The chemical problem at this site was how to cover a surface that mixes long, positively charged side chains with exposed tyrosines, serines and small nonpolar patches. The target was a metal-dependent transcriptional regulator from Bacillaceae, possibly a single domain of it. All structures and outcomes here were computed, and none has been checked by experiment.

Target sequence: MLTSVMKQYMKHIYLLADPTDQVIPLQVANALGVYPSAVSRMTRKLADYGLIKYEHYRNLRLTKEGKQLGQTLVKHH

Starting binder, a 69-residue minibinder: SLKEELERTVKRADELEKAYEARAKAAGEPDDDDEESEEEKQKDPTLQPLDPLLVRIHYLKTQIEKLAQ

In silico complex, binder last:
Amino acid sequence: MLTSVMKQYMKHIYLLADPTDQVIPLQVANALGVYPSAVSRMTRKLADYGLIKYEHYRNLRLTKEGKQLGQTLVKHH
Amino acid sequence: SLKEELERTVKRADELEKAYEARAKAAGEPDDDDEESEEEKQKDPTLQPLDPLLVRIHYLKTQIEKLAQ
């Protein structure tokens, strides 16, 4: 089940992602005003839900499902 | 090299997170993401060195990216 905090993360991740769907975790931390380790723990949960994926060197990328959710969340606030 | 340092730093961060997660799970700690819970987690001696490592990982990736341009 997606919590309110998880949705907040996905909205910001969607807005911060570059054209290749890659997102910078430290940029997410700065945007939300949270510690980098908090972002790391949350992005692991989001990956378990299939909304983002980890690549080499802890790079993060939106999945198709994550992009669709992020787009919906931005549209509805 | 920068890539070797990046690999070592990622490995260390992964080890710390795995150790924290294993200990928290064994202790039955709730998976709570509110602000008060995050401040208490930040005091955990396993997690305290993690933030500098995550910042370092970002820095190293940025430097490697600059060299690739």
């Amino acid at each position: 089940m997606l919590t309110s905090v998880m949705k907040q993360y996905m909205k910001h991740i969607y807005l911060l992602a570059d054209p290749t769907d890659q997102v910078i975790p430290l940029q997410v931390a700065n945007a939300l005003g949270v510690y980098p380790s908090a972002v790391s723990r949350m992005t692991r949960k989001l990956a378990d839900y299939g909304l983002i994926k980890y690549e080499h060197y802890r790079n993060l990328r939106l999945t198709k499902e994550g992009k669709q959710l992020g787009q919906t969340l931005v549209k509805h606030h | 090299s920068l890539k070797e340092e990046l690999e070592r730093t990622v490995k260390r961060a992964d080890e710390l997170e795995k150790a924290y997660e294993a200990r928290a799970k064994a202790a039955g700690e709730p998976d709570d993401d509110d602000e008060e819970s995050e401040e208490e987690k930040q005091k955990d001696p396993t997690l305290q060195p993690l933030d500098p490592l995550l910042v370092r990982i970002h820095y190293l990736k940025t430097q490697i990216e600059k060299l690739a341009q």

The binder's first helix ran past the target's Y57, R58 and R44, and an acidic loop met the target's K45. Its second helix faced the target's A38 and R41, and its third crossed the target's P36, S37 and L26. Each step made one or more swaps in the incumbent, the best design up to that point. Swaps always name binder residues.

The first step was A13Y+E38W+K41D. The binder's A13 had grazed the target's R58, its E38 had touched the target's A38 and formed a salt bridge with R41, and its K41 had rested against that same arginine despite their like charges. The variant ranked far lower. No reliable pose emerged, so crowding by the new rings and loss of the salt bridge were only possible explanations.

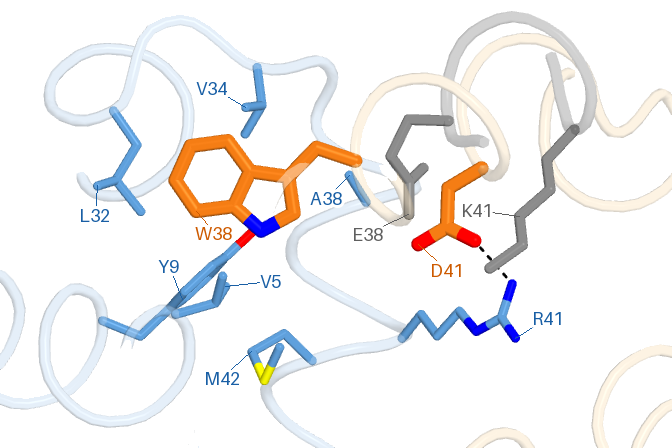
E38W and K41D near the target's A38, R41 and M42, with old side chains gray, new ones orange and target residues blue. Each close-up shows one of several predicted models, with close polar atoms joined by dashes; some don't hold up in repeat predictions, and the text doesn't count them.

K41M+H58F replaced the lysine beside the target's R41 and a third-helix histidine lying against the target's L26. The modelled interaction became much weaker, and the complex could not be placed with confidence. Removing a like charge and putting phenylalanine beside leucine both look sensible on paper, and the original contacts did not explain the drop.

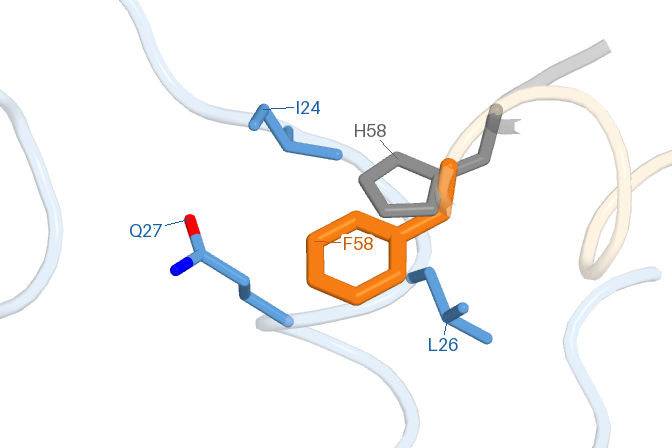
H58F with the target's I24, L26 and Q27.

A24K changed a first-helix alanine that had no lasting contact with the target. It was predicted to be tolerated, ranking about level with the incumbent. The lysine found no partner either, and the binder's loop lost some packing against the target's K45 and V5 at no evident cost. The starting design stayed in place.

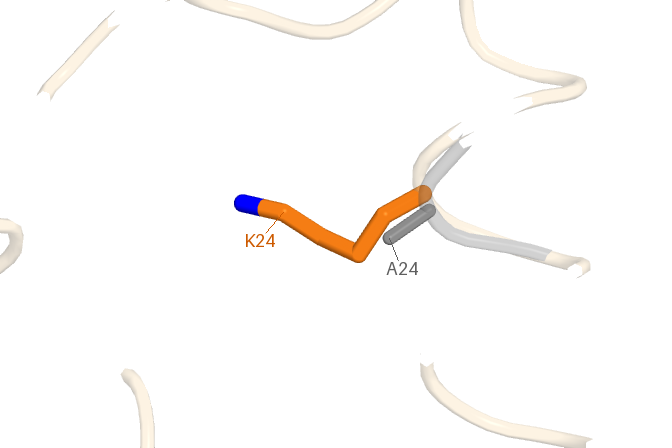
A24K, with no target residue close enough to be drawn.

K61V removed a third-helix lysine that had hydrogen-bonded to the target's N59 and to the backbone of its Y57. This variant was predicted to bind more weakly. Valine only brushed Y57, and although the binder's H58 gained packing on the target's I24, its E7 lost both hydrogen bonding and packing with Y57. That wider loosening around the tyrosine may have mattered more than the lysine's own bonds.

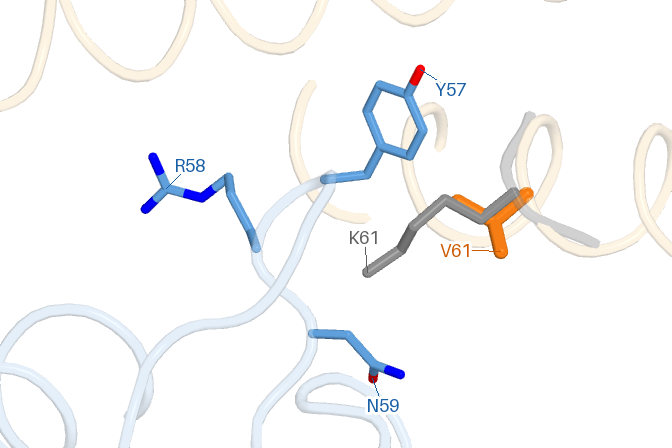
K61V beside the target's Y57, R58 and N59.

K61R put a different positive side chain in place of the same hydrogen-bonding lysine. It ranked lower than the incumbent. Arginine kept the bond to the target's Y57 backbone but lost N59 and lay against the target's R58, a like charge. Meanwhile Y57 left the binder's L6 and E7 for A13 and D14, so the swap probably disturbed how the first helix held that ring.

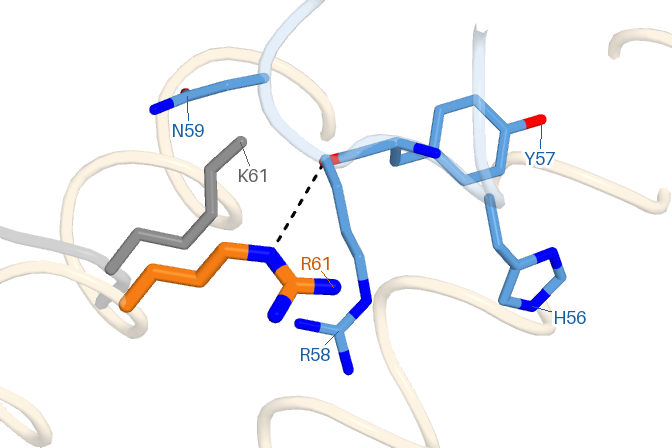
K61R among the target's H56, Y57, R58 and N59.

D51E+L54M+K61R combined that lysine swap with others in the third helix. The binder's D51 had packed against the target's P36 and hydrogen-bonded to the side chain and backbone of S37, while its L54 had covered both residues. The modelled interaction weakened. Glutamate kept the S37 bonds and methionine additionally reached the target's Y57, but the binder's L6 and E7 again lost that tyrosine. The resemblance to K61R alone suggested that the arginine was responsible and the longer side chains had not compensated.

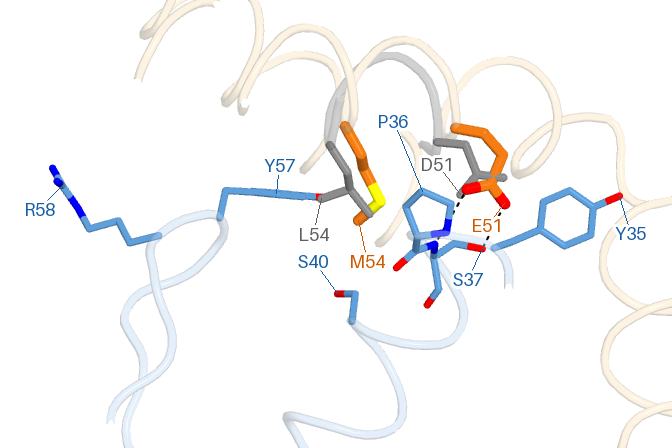
L54M and D51E near the target's Y35, P36, S37 and Y57.

In D33G+K41F, the binder's loop aspartate had touched the target's V5 and M42 and paired with K45, and the lysine had leaned on the target's R41. Predicted binding was essentially unchanged. Glycine made a backbone hydrogen bond to the target's T3, phenylalanine spread over the target's S37, A38 and R41, and the binder's D31 gained bonds to the target's R41 and K45. Gains and losses seemed to cancel, and the incumbent was retained.

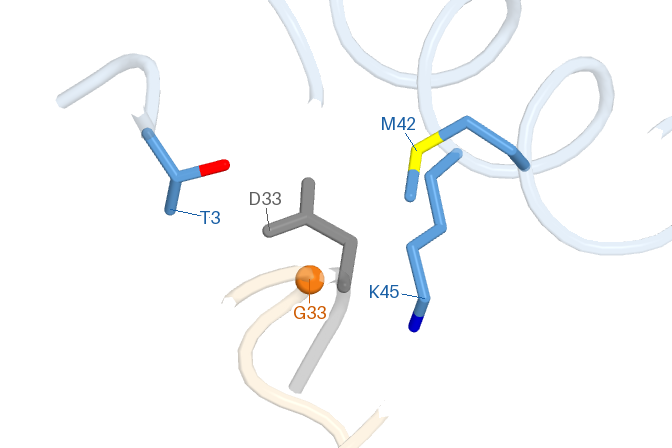
D33G near the target's T3, M42 and K45, with the old binder laid onto the new pose.

A13E+D33L altered the alanine at the edge of the target's R58 and the aspartate paired with the target's K45. The pair was predicted to be severely damaging, and no dependable pose remained. Losing the salt bridge seemed an incomplete explanation, since the glycine variant had managed without it. The loop may not have suited leucine, or position 13 may have lacked room for glutamate.

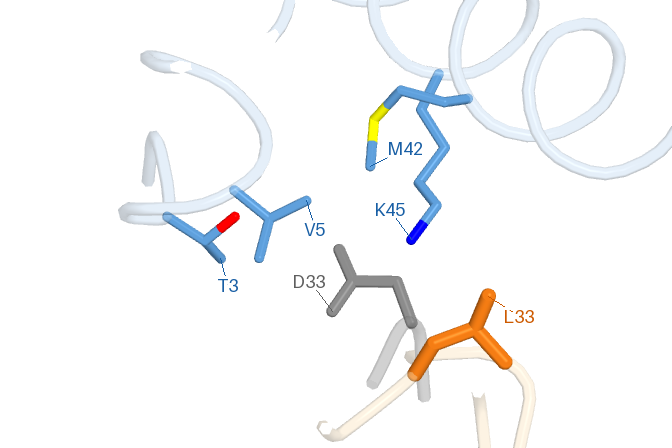
D33L near the target's T3, V5, M42 and K45, with the variant laid onto the earlier design's pose.

E17N+D33E lengthened that same loop aspartate and replaced a first-helix glutamate that had hydrogen-bonded to the target's S40 and formed salt bridges with R44 and R58. The design ranked much lower, with no trustworthy model of the complex. Shorter, neutral asparagine could not have paired with the arginines in the same way, a plausible cause, though the loop swap may also have contributed.

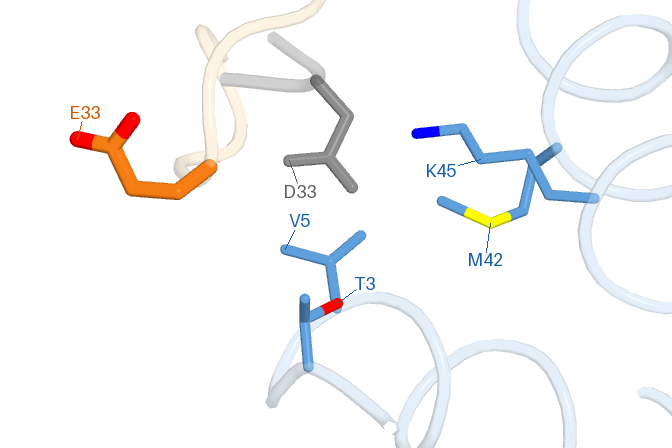
D33E near the target's T3, V5, M42 and K45, with the variant superimposed on the earlier design's pose.

E17W+L54H+K61Y changed the binder's contacts with the target's S40, R44 and R58, with its P36 and S37, and with its Y57 and N59, respectively. Far weaker binding was predicted, and the pose was unresolved. Putting rings at all these sites removed charges and may have crowded the interface, but no single swap could be blamed.

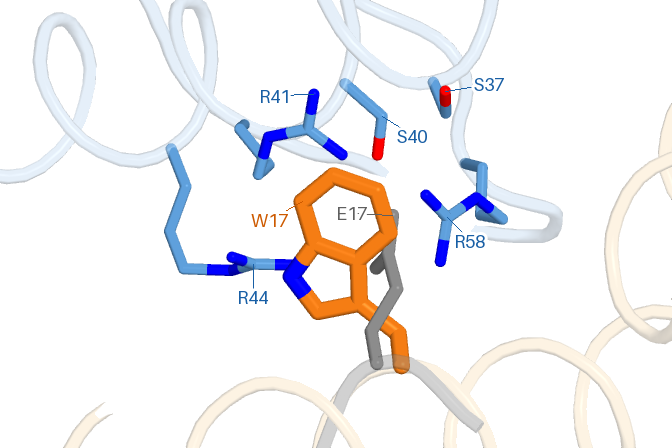
E17W near the target's S40, R41, R44 and R58, with the variant laid onto the earlier design's pose.

E17H+E38M replaced the glutamate paired with the target's R44 and R58 and the one paired with the target's R41. Here the modelled interaction got weaker. Histidine kept the hydrogen bond to the target's S40 and packed against its R41 and R44, while methionine still touched the target's A38. The salt bridges were gone, however, suggesting that packing alone was a poor substitute for charge pairing here.

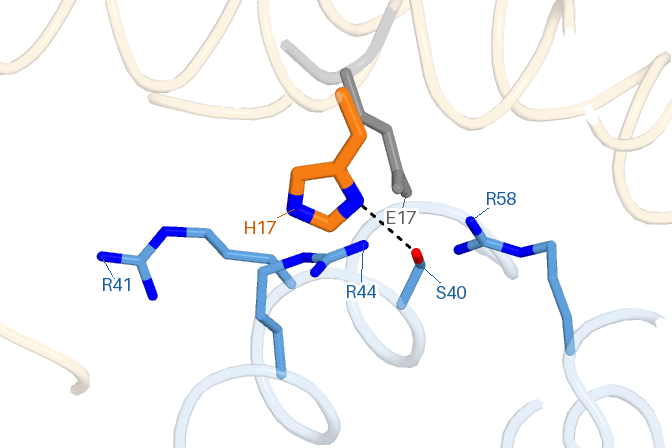
E17H with the target's S40, R41, R44 and R58.

Next came E7Y+V55I+I57G. The binder's E7 had packed against and hydrogen-bonded to the target's Y57. Its V55 had only skimmed the target's L26 and P36, and its I57 had done the same at Y57 and R58. The combination was predicted to be highly damaging and gave no credible pose. Glycine may have destabilized the third helix, or the new tyrosine may have obstructed the target's own.

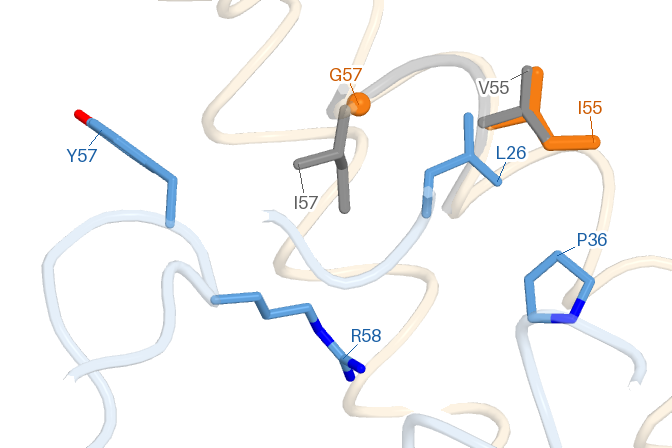
V55I and I57G near the target's L26, P36, Y57 and R58.

D51N took the charge off the aspartate that sat against the target's P36 and hydrogen-bonded to S37. The variant was predicted to bind more tightly and became the incumbent. Asparagine preserved those contacts and added packing on the target's Y35. The likely lesson was that this spot needed hydrogen bonding without needing charge, since a neutral amide costs less to remove from water than a carboxylate.

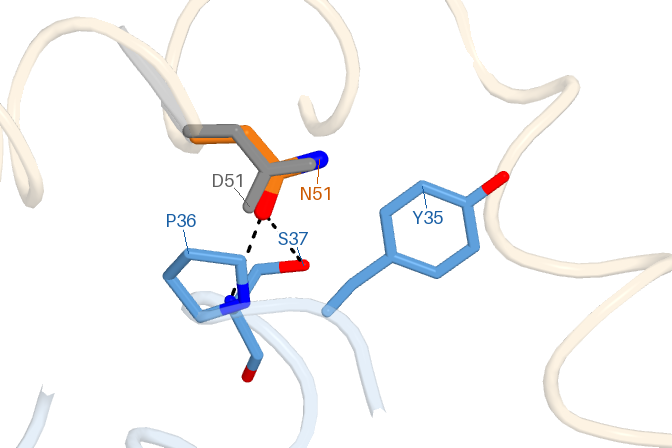
D51N against the target's Y35, P36 and S37.

On that background, E5D+K41R changed a first-helix glutamate with no persistent target contact and the lysine near the target's R41. The modelled interaction grew stronger, and both swaps were carried forward. The binder's D5 stayed clear of the target, while its new arginine packed against the target's R41. That target residue lost the binder's Y20 but gained bonds to the loop's D31, D32 and D33. Arginines can stack despite their charge, especially with acids nearby, which may explain the gain, though neither swap was tested alone.

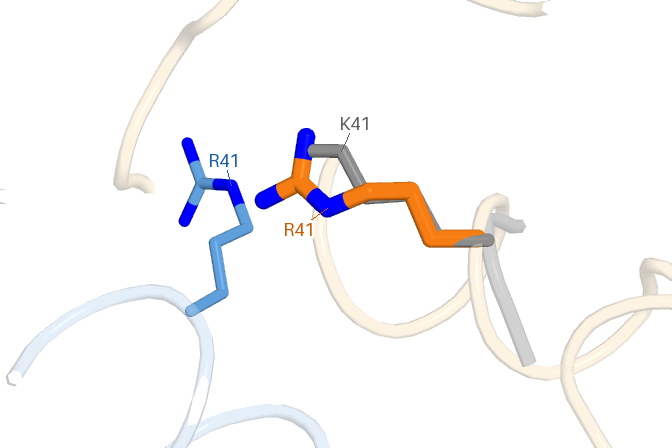
The binder's K41R beside the target's R41.

A19E+P49V+K61Q altered first- and third-helix residues that had no regular target contact, along with the lysine bonded to the target's Y57 and N59. The set was predicted to be advantageous and joined the incumbent. The binder's E19 and V49 remained off the interface, and its Q61 only lightly touched the target's H56, Y57 and N59, so the lysine's bonds were dispensable in this setting. Elsewhere, the binder's D33, V55 and H58 gained packing on the target's T3, L26 and I24, respectively. Replacing proline may have let the third helix settle, but credit could not be divided.

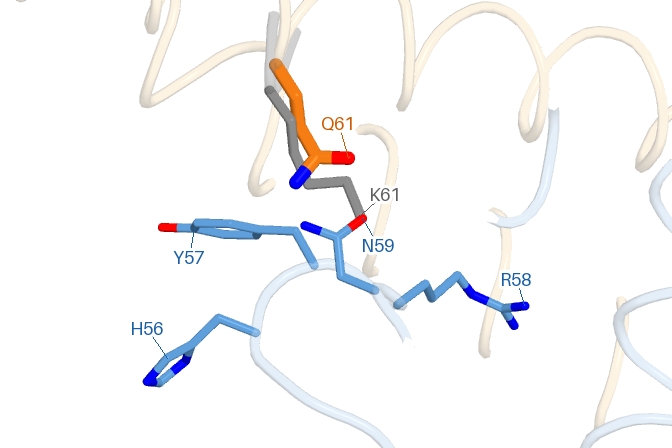
K61Q near the target's H56, Y57, R58 and N59.

D14S+S37A+E40A removed the binder's salt bridge from D14 to the target's R58 and changed second-helix residues that had no stable target contact. It ranked far below the incumbent and was dropped. The alanines stayed out of contact, but the pose shifted. The target's Y57 moved from the binder's L6 and E7 to A13, S14 and E17, and E17 also lost its salt bridge to the target's R58. The aspartate had probably helped keep the first helix in register.

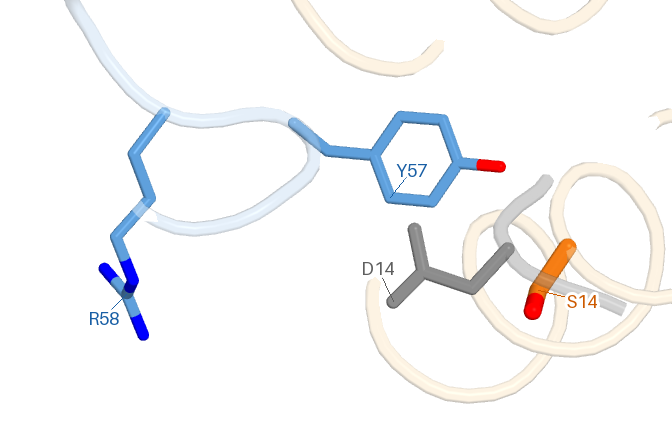
D14S beside the target's Y57 and R58.

The best design overall carried E5D+A19E+K41R+P49V+D51N+K61Q. It ranked far higher than the start and had a confidently predicted interface.

Its sequence: SLKEDLERTVKRADELEKEYEARAKAAGEPDDDDEESEEERQKDPTLQVLNPLLVRIHYLQTQIEKLAQ

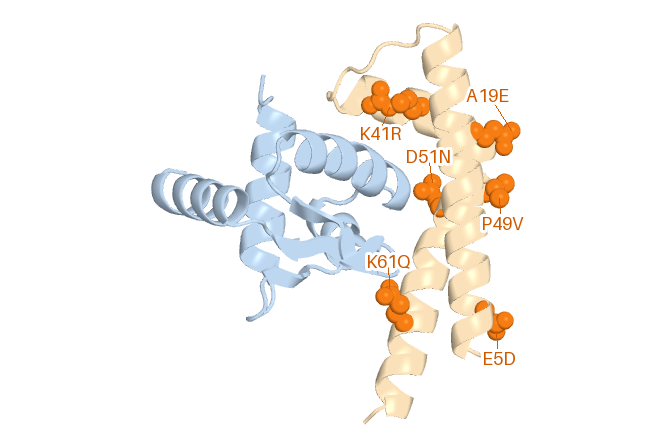
The whole final complex, with the target pale blue, the binder pale orange and side chains that differ from the start as orange spheres.

The predictions favored acids facing the target's basic residues: the binder's D14 and E17 for R58 and R44, and its D31, D33 and E38 for R41 and K45. They also favored keeping the target's Y57 packed against the binder's L6, E7 and V10. Around the target's Y35, P36 and S37, the preferred arrangement was neutral, with hydrogen-bonding amides at binder positions 42 and 51 and leucines at 50 and 54. The binder's V55 and H58 covered the nonpolar patch formed by the target's L26 and I24. Arginine at binder position 41 and glutamine at 61 fared well, though only in combination with other swaps.

The models argued against valine or arginine at binder position 61 and, less directly, against combinations that stripped the charge from 14 or 17 or introduced several bulky rings at once. New contacts were generally a poor trade in these predictions when the target's Y57 slipped from its seat on the binder's first helix.